# A minibinder at the surface of a MarR-type protein

Our target is a helix-turn-helix MarR-type domain protein from Actinomycetes. The site combines a leucine-rich helical surface with basic side chains and exposed loop backbone.

Here is the target: MSSESKDSLIAQFAEDRQELARLVMSDRLRPLLGLELTLRQLKAVLLVTAGTAVTGSQLASALHVSPPTISASVDKLVDLGYLVRSEAGSDRRVKRLVPTAKAQQLYDRLFARHEESDELVATLALEDLAALVRGTSALRRALERRTDGER

And here is the starting binder, 92 residues long: RFIEVDYEINLGELFLAAIGMGIEIIDTFSDPDDENVEGMLIAFFYRGRRYYLEIIVDHGKTYVNAPNASPEEVREVARELYERVEEIIRER

Structure prediction before any mutation:
């Protein structure tokens, strides 16, 4: 049993948390890195793929950018193979944005539930899992007290 | 204030990497009329300290700032963030 200082343990926890997240999630995201999308372009692909925006006008509104600016972003995404414009919608004068399989794969990797996390946790020794539950529960309760103000 | 670094941080890649690394994204910014200007504010832990790192990309140039940190410290923290993202990209 180590008698490390509280400051030392806080630092170790912060570093371990970042590394744990990296190890668990890196395999899911590795095929997607190097996409060379701007943040605006990435947001646009995700909103269209989620069905939140289906026209350029809706996308401009959701991203708080001008229509000419979003049109440029959409043109790039079409060129990169993430979106297509379709006239087969209900109104042929309104250009609809349709995600491609490439866009769907990006979306699915970001938002898919990752069942492997539970499988990894199941490999822990019972005592280690119990300690983990105790620690994470204490942290959750501390956060709840902070958001509720004084307690 | 903001300092220019000699490497480029792609904010789309940082967004994906932050999700994968558990780095908190506090805010994002997109210039409404200039597609080449966007920014991000993150909370990044480095050597036991939390840094609130402001990153702006403006026409391919990257600028960084962190409150209550010296310019040398900001350069070090931003470089570490950049290298972690690049390491993930290279390590398929």
């Amino acid at each position: 049993m180590s008698s490390e200082s509280k400051d030392s343990l806080i630092a170790q926890f912060a570093e371990d948390r970042q590394e744990l997240a990296r190890l668990v999630m890196s395999d899911r995201l590795r095929p997607l890195l190097g996409l060379e999308l701007t943040l605006r372009q990435l947001k646009a692909v995700l909103l269209v793929t989620a069905g939140t925006a289906v026209t350029g006008s809706q996308l401009a509104s959701a991203l708080h950018v001008s229509p000419p600016t979003i049109s440029a972003s959409v043109d790039k995404l079409v060129d990169l193979g993430y979106l297509v414009r379709s006239e087969a919608g209900s109104d042929r004068r309104v250009k609809r944005l349709v995600p491609t399989a490439k866009a769907q794969q990006l979306y699915d990797r970001l938002f898919a539930r990752h069942e492997e996390s539970d499988e990894l946790v199941a490999t822990l020794a019972l005592e280690d899992l119990a300690a983990l539950v105790r620690g994470t529960s204490a942290l959750r309760r501390a956060l709840e007290r902070r958001t509720d103000g004084e307690r | 204030r903001f300092i220019e670094v000699d490497y480029e941080i792609n904010l789309g890649e940082l967004f994906l990497a932050a999700i994968g690394m558990g780095i908190e994204i506090i805010d994002t910014f997109s210039d409404p009329d200039d597609e080449n200007v966007e920014g991000m504010l993150i909370a990044f832990f480095y050597r036991g300290r939390r840094y609130y790192l402001e990153i702006i990309v403006d026409h391919g140039k990257t600028y960084v700032n962190a409150p209550n940190a010296s310019p040398e410290e900001v350069r070090e923290v931003a470089r570490e963030l950049y290298e972690r993202v690049e390491e993930i990209i290279r390590e398929r």

Every structure and binding effect I describe is a model prediction, and experiments might show something different.

At the outset, the binder's first helix sets Phe15 and Leu16 among target Leu32, Leu39, Leu42 and Leu110. Its strands cover target Leu39, the loop between them reaches target Arg40, Ser66 and Thr69, and its second helix meets target Leu33. Each round modifies the best design so far, which I call the template.

## The first helix and the rim

Round one is L11I, in the first helix, and with it applied, predicted binding is reduced. Leucine only grazes target Leu39, and the isoleucine variant has no reliable placement. Branching near the backbone may suit this helix poorly, but the contacts don't settle it.

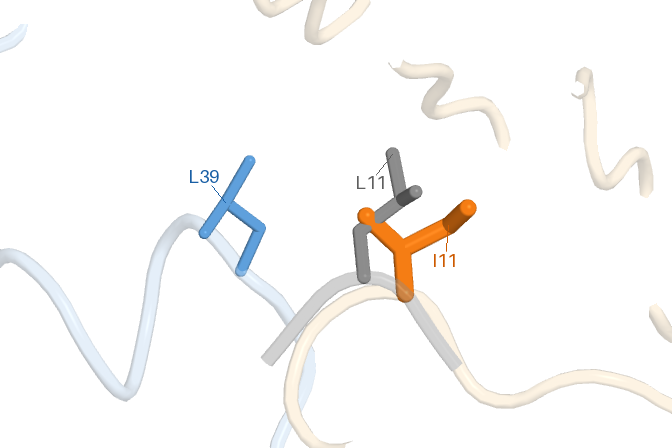
L11I beside target Leu39, with the old side chain gray, the new one orange and the target blue. The close-ups each come from a single predicted structure, whose polar contacts are dashed; the text counts only contacts that most of the models share.

Round two, R92Q, leaves the binder's predicted hold as it was. The terminal arginine rests against target Arg30, while glutamine finds no lasting partner. That contact seems dispensable, and the template stays.

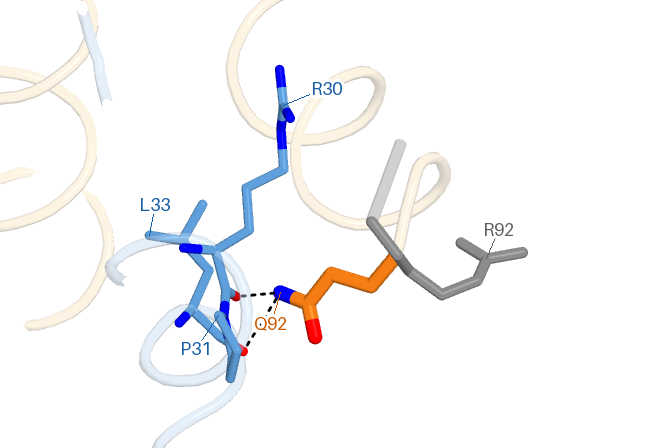
R92Q with target Arg30, Pro31 and Leu33.

Here's my read on round three, G48A: probably no real difference in computed affinity. This loop glycine brushes target Ala11 and Glu15, and alanine brushes just Glu15. We keep glycine.

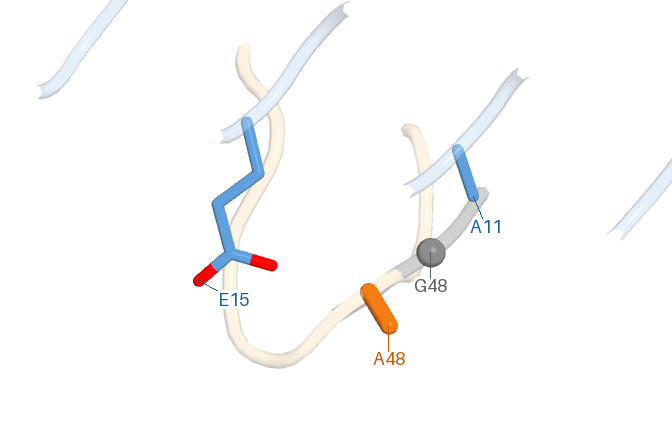
G48A with target Ala11 and Glu15.

Think of round four, I19L with S30A, as a predicted upgrade to binding. In the first helix, binder residue 19 stays lightly against target Leu110 and leaves Leu29. On the first strand, residue 30 stays near target Arg40 and Val65 and leaves Lys43. Binder Val37 gains a backbone hydrogen bond to target Arg40, so the strands may sit better, though neither substitution can take sole credit. Both enter the template.

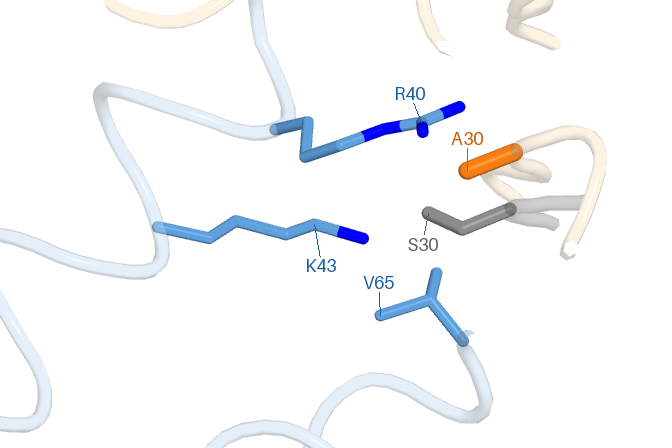
S30A with target Arg40, Lys43 and Val65.

With F45N and R84I applied in round five, modelled binding is maintained. On the second strand, Asn45 makes a backbone hydrogen bond to target Gln18, which phenylalanine only skims in this template. In the second helix, Ile84 leans on target Arg22, where arginine had no stable contact. Binder Glu87 gains a salt bridge to that Arg22, and binder Met21 meets target Ala21. The extra contacts bring no evident benefit, so neither substitution is kept.

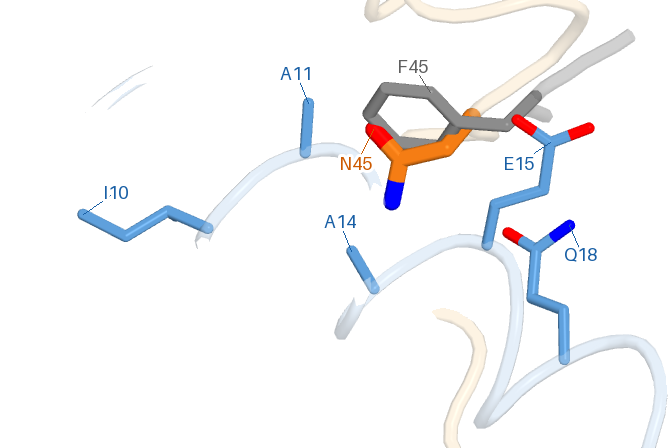
F45N with target Ala14, Glu15 and Gln18.

## Around target Arg40 and Gln18

Round six, L19F with D31T, leaves the predicted hold looser than the template's. Binder Leu19 lies near target Leu110, and the backbone of loop residue Asp31 bonds to target Arg40. The variant cannot be placed with confidence, so the bulky ring, the lost negative charge or both could be responsible.

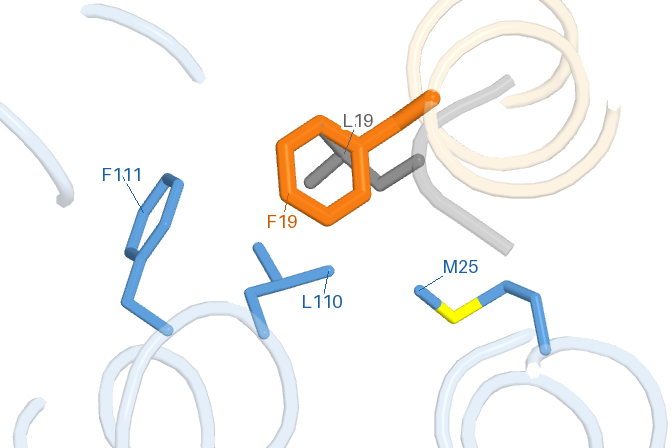
L19F with target Met25, Leu110 and Phe111.

My read on round seven, D31W alone, is a probable loss in computed affinity. Tryptophan merely grazes target Arg40, and the backbone hydrogen bonds to that arginine from binder residues 31 and 37 disappear. I infer that an acidic side chain supports this arrangement better than a large aromatic one. Aspartate stays.

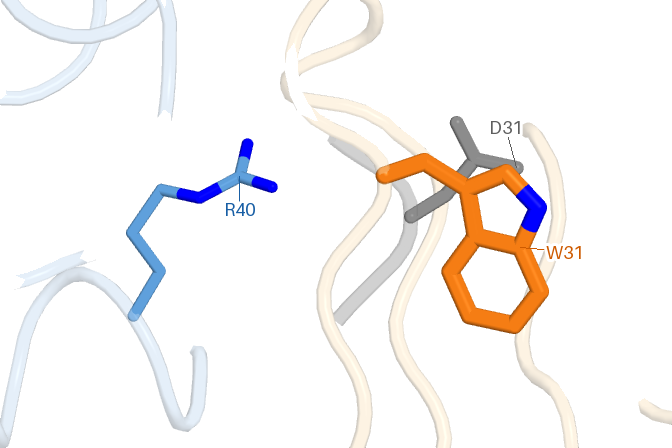
D31W with target Arg40.

Think of round eight, A30K with D33N, as a large predicted downgrade. In the template, Ala30 sits close to target Arg40 and Val65, and loop residue Asp33 hydrogen-bonds to target Ser66. The variant has no dependable bound structure. Both substitutions make the binder more positive near an arginine, which plausibly hurts.

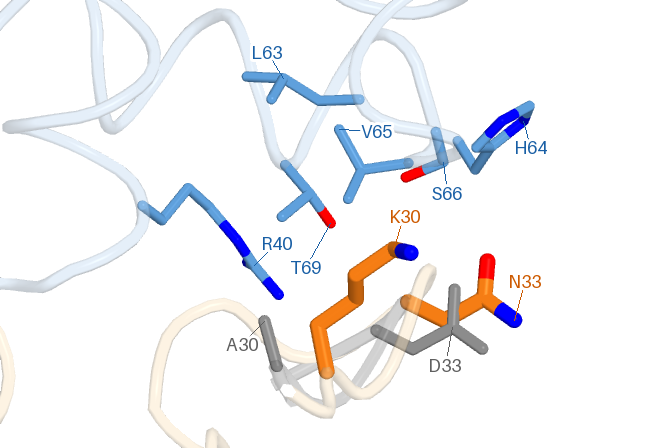
A30K and D33N with target Arg40, Val65, Ser66 and Thr69.

With F45R and R47H applied in round nine, binding is expected to be maintained. Binder residue 45 skims target Gln18 either way, and loop residue 47 has no regular partner before or after. The template is unchanged.

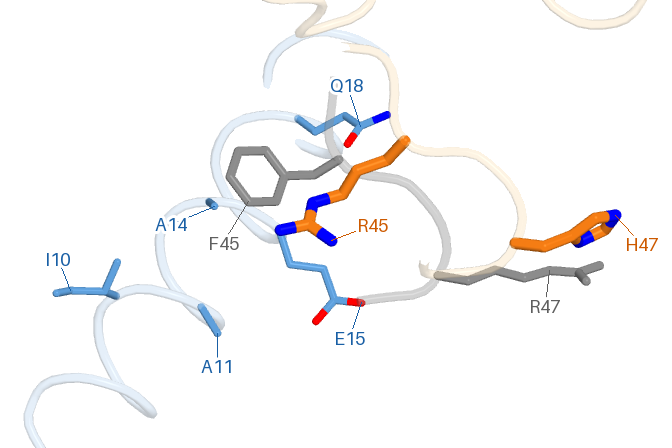
F45R and R47H with target Ala14, Glu15 and Gln18.

Round ten, M21L in the first helix, leaves the modelled hold where it was. Methionine lightly touches target Gln18, Ala21 and Met25; leucine gives up Met25, while binder Glu13 gains contact with target Leu33. Either hydrophobic side chain seems adequate, and methionine stays.

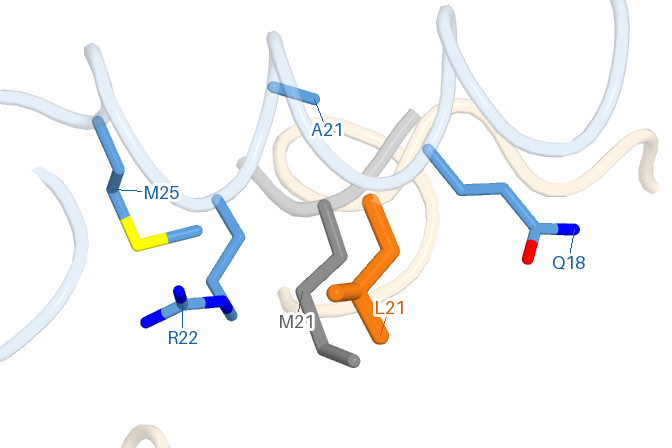
M21L with target Gln18, Ala21, Arg22 and Met25.

Here's my read on round eleven, A30K with E35M: probably a large loss in predicted affinity. Binder Ala30 and loop residue Glu35 both border target Arg40, with Glu35 also near target Thr69, Ala72 and Ser73. The variant finds no convincing placement. Again a base arrives and an acid leaves, so repulsion or crowding could be at work.

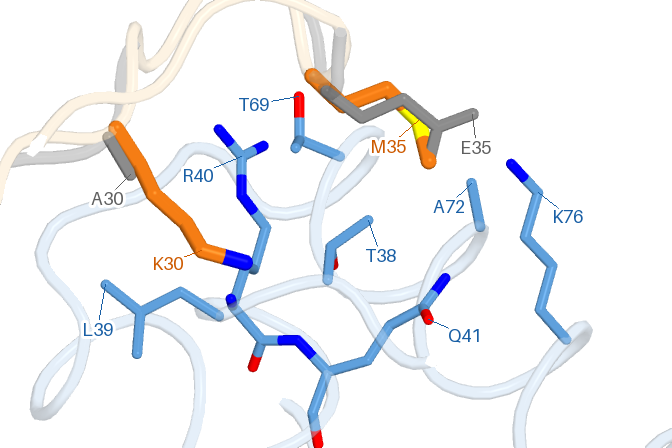
E35M and A30K, laid onto the earlier design's pose, with target Arg40, Thr69 and Ala72.

Think of round twelve, A30P with E35K, as a severe downgrade to modelled binding. The same light contacts give way to an uncertain bound structure. Proline can disrupt a strand, and lysine reverses a charge near target Arg40. Since position 30 never changes alone, we can't divide the blame. We keep Ala30 and Glu35.

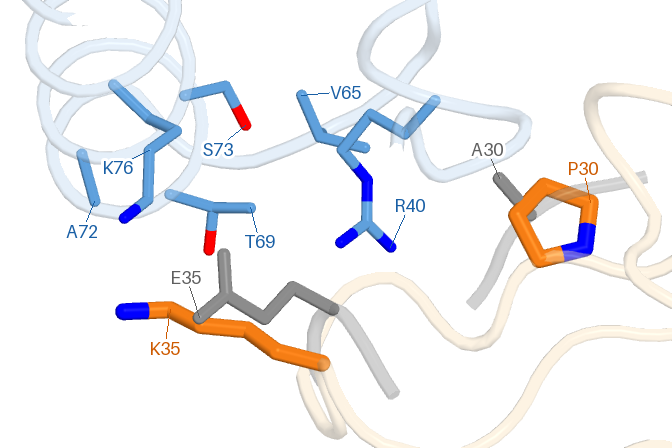
E35K and A30P with target Arg40, Val65, Thr69 and Lys76.

## The patch around target Leu29 and Leu33

With G20S applied in round thirteen, predicted binding is enhanced. This first-helix glycine hardly reaches target Ala21, Arg22, Met25 and Leu29, whereas serine settles against target Ser26 and Leu29. A side chain presumably fills empty space and steadies the helix, even though binder Ile88 loses contact with target Met25. Ser20 joins the template.

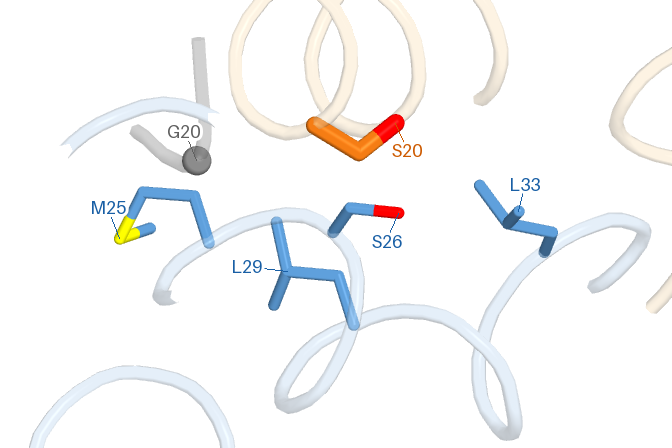
G20S with target Met25, Ser26, Leu29 and Leu33.

Round fourteen, L16I with S20I, leaves the predicted hold tighter. Binder Ile20 keeps serine's partners and extends to target Arg30 and Leu33. A helical turn away, residue 16 keeps target Leu32 but trades Leu42 and Leu110 for Leu33. Binder Glu13 also picks up target Leu33, along with hydrogen bonds to the backbone of target Gly34 and Leu35. Better burial of Leu33 is a likely explanation for the pair's effect, and both are carried forward.

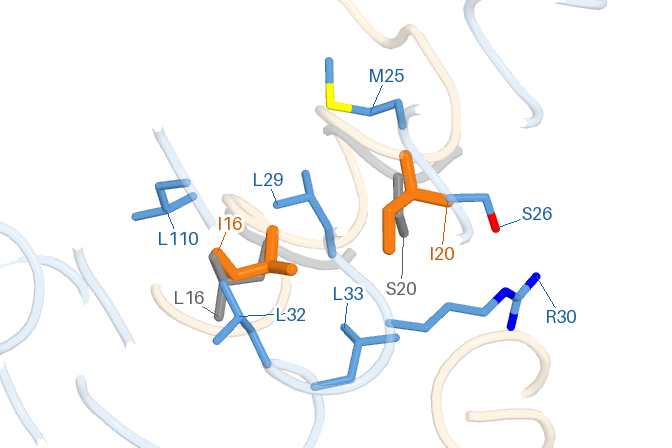
S20I and L16I with target Ser26, Leu29, Arg30, Leu32 and Leu33.

My read on round fifteen, I88L in the second helix, is probably no real change in computed affinity. Isoleucine rests on target Leu33 and makes a backbone hydrogen bond to target Arg30; leucine only brushes them. The contacts don't explain why this costs so little. Isoleucine stays.

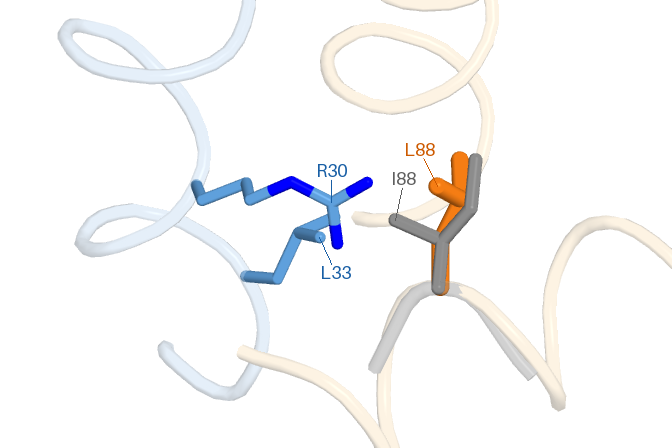
I88L with target Arg30 and Leu33.

## The loop facing target Arg40 and Ser66

Think of round sixteen, D31E, as neutral for predicted binding. Glutamate preserves both the negative charge and the backbone hydrogen bond to target Arg40, which fits our reading of the tryptophan variant. The template keeps aspartate.

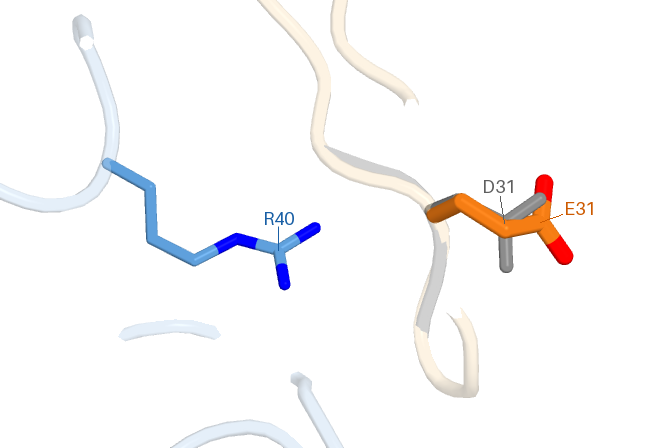
D31E with target Arg40.

With A17R and P32E applied in round seventeen, modelled binding is reduced. Binder Glu32 retains proline's backbone bonds to target Ser66 and Thr69 and adds contact with Val65. In the first helix, Arg17 presses on target Leu33, which alanine only grazes. Binder Ile16 shifts from that leucine to target Leu110, and binder Ile89 and Arg92 lose their contacts with Leu33. Arginine may displace better partners, though losing proline could also loosen the loop. Neither is kept.

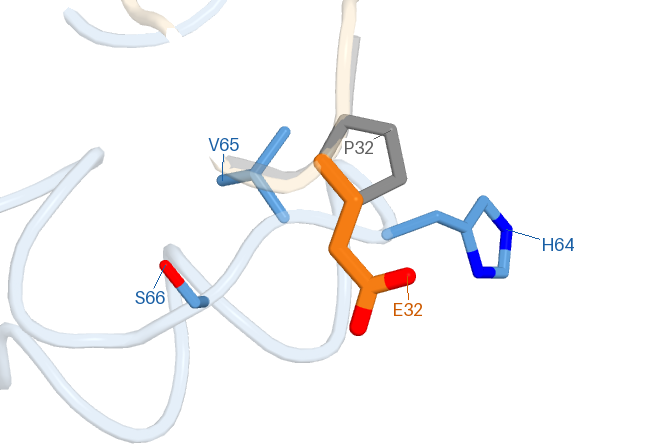
P32E with target His64, Val65 and Ser66.

Round eighteen, D31E with P67A, leaves the expected hold as it was. Binder residue 31 again keeps its backbone bond to target Arg40, and residue 67, in another loop, has no persistent target contact in either form. The template stands.

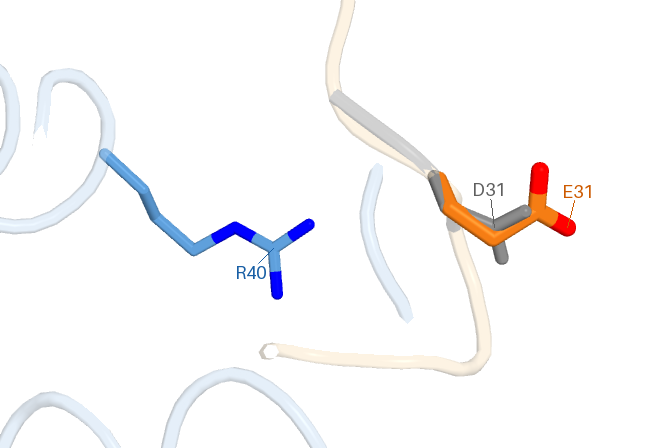
D31E beside target Arg40.

## The interface as a whole

The best design comes from round fourteen and carries L16I, I19L, G20I (by way of serine) and S30A. It is predicted to bind far better than the starting binder, with a confidently modelled interface.

Here is its sequence: RFIEVDYEINLGELFIAALIMGIEIIDTFADPDDENVEGMLIAFFYRGRRYYLEIIVDHGKTYVNAPNASPEEVREVARELYERVEEIIRER

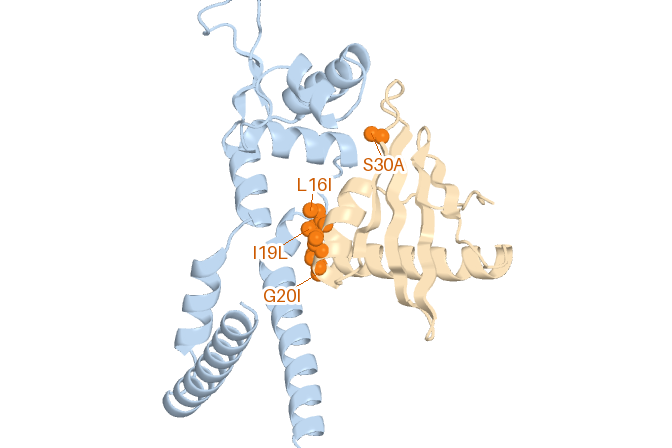
The final complex, with the target pale blue, the binder pale orange and side chains that differ from the start as orange spheres.

So what does this target want? The predictions favor a hydrophobic helical face, with binder Ile16, Leu19 and Ile20 covering target Leu29, Leu32 and Leu33, and binder Glu13 bonding to the neighboring loop backbone. Binder Ile88 and Ile89 add cover for that Leu33. Binder Phe15, Thr28, Glu38 and Met40 surround target Leu39, although these, like Glu13, are never varied.

Toward target Arg40, Ser66 and Thr69, the predictions favor a small residue at binder position 30, followed by an acidic loop offering backbone hydrogen bonds, with aspartate or glutamate at 31. They disfavor isoleucine at 11 and tryptophan at 31. On the weaker evidence of paired substitutions, they also argue against lysine or proline at 30, removing the loop's acids, phenylalanine at 19, and arginine at 17 combined with glutamate at 32. The changes tried at binder rim positions 21, 45, 47, 48 and 84 make little predicted difference.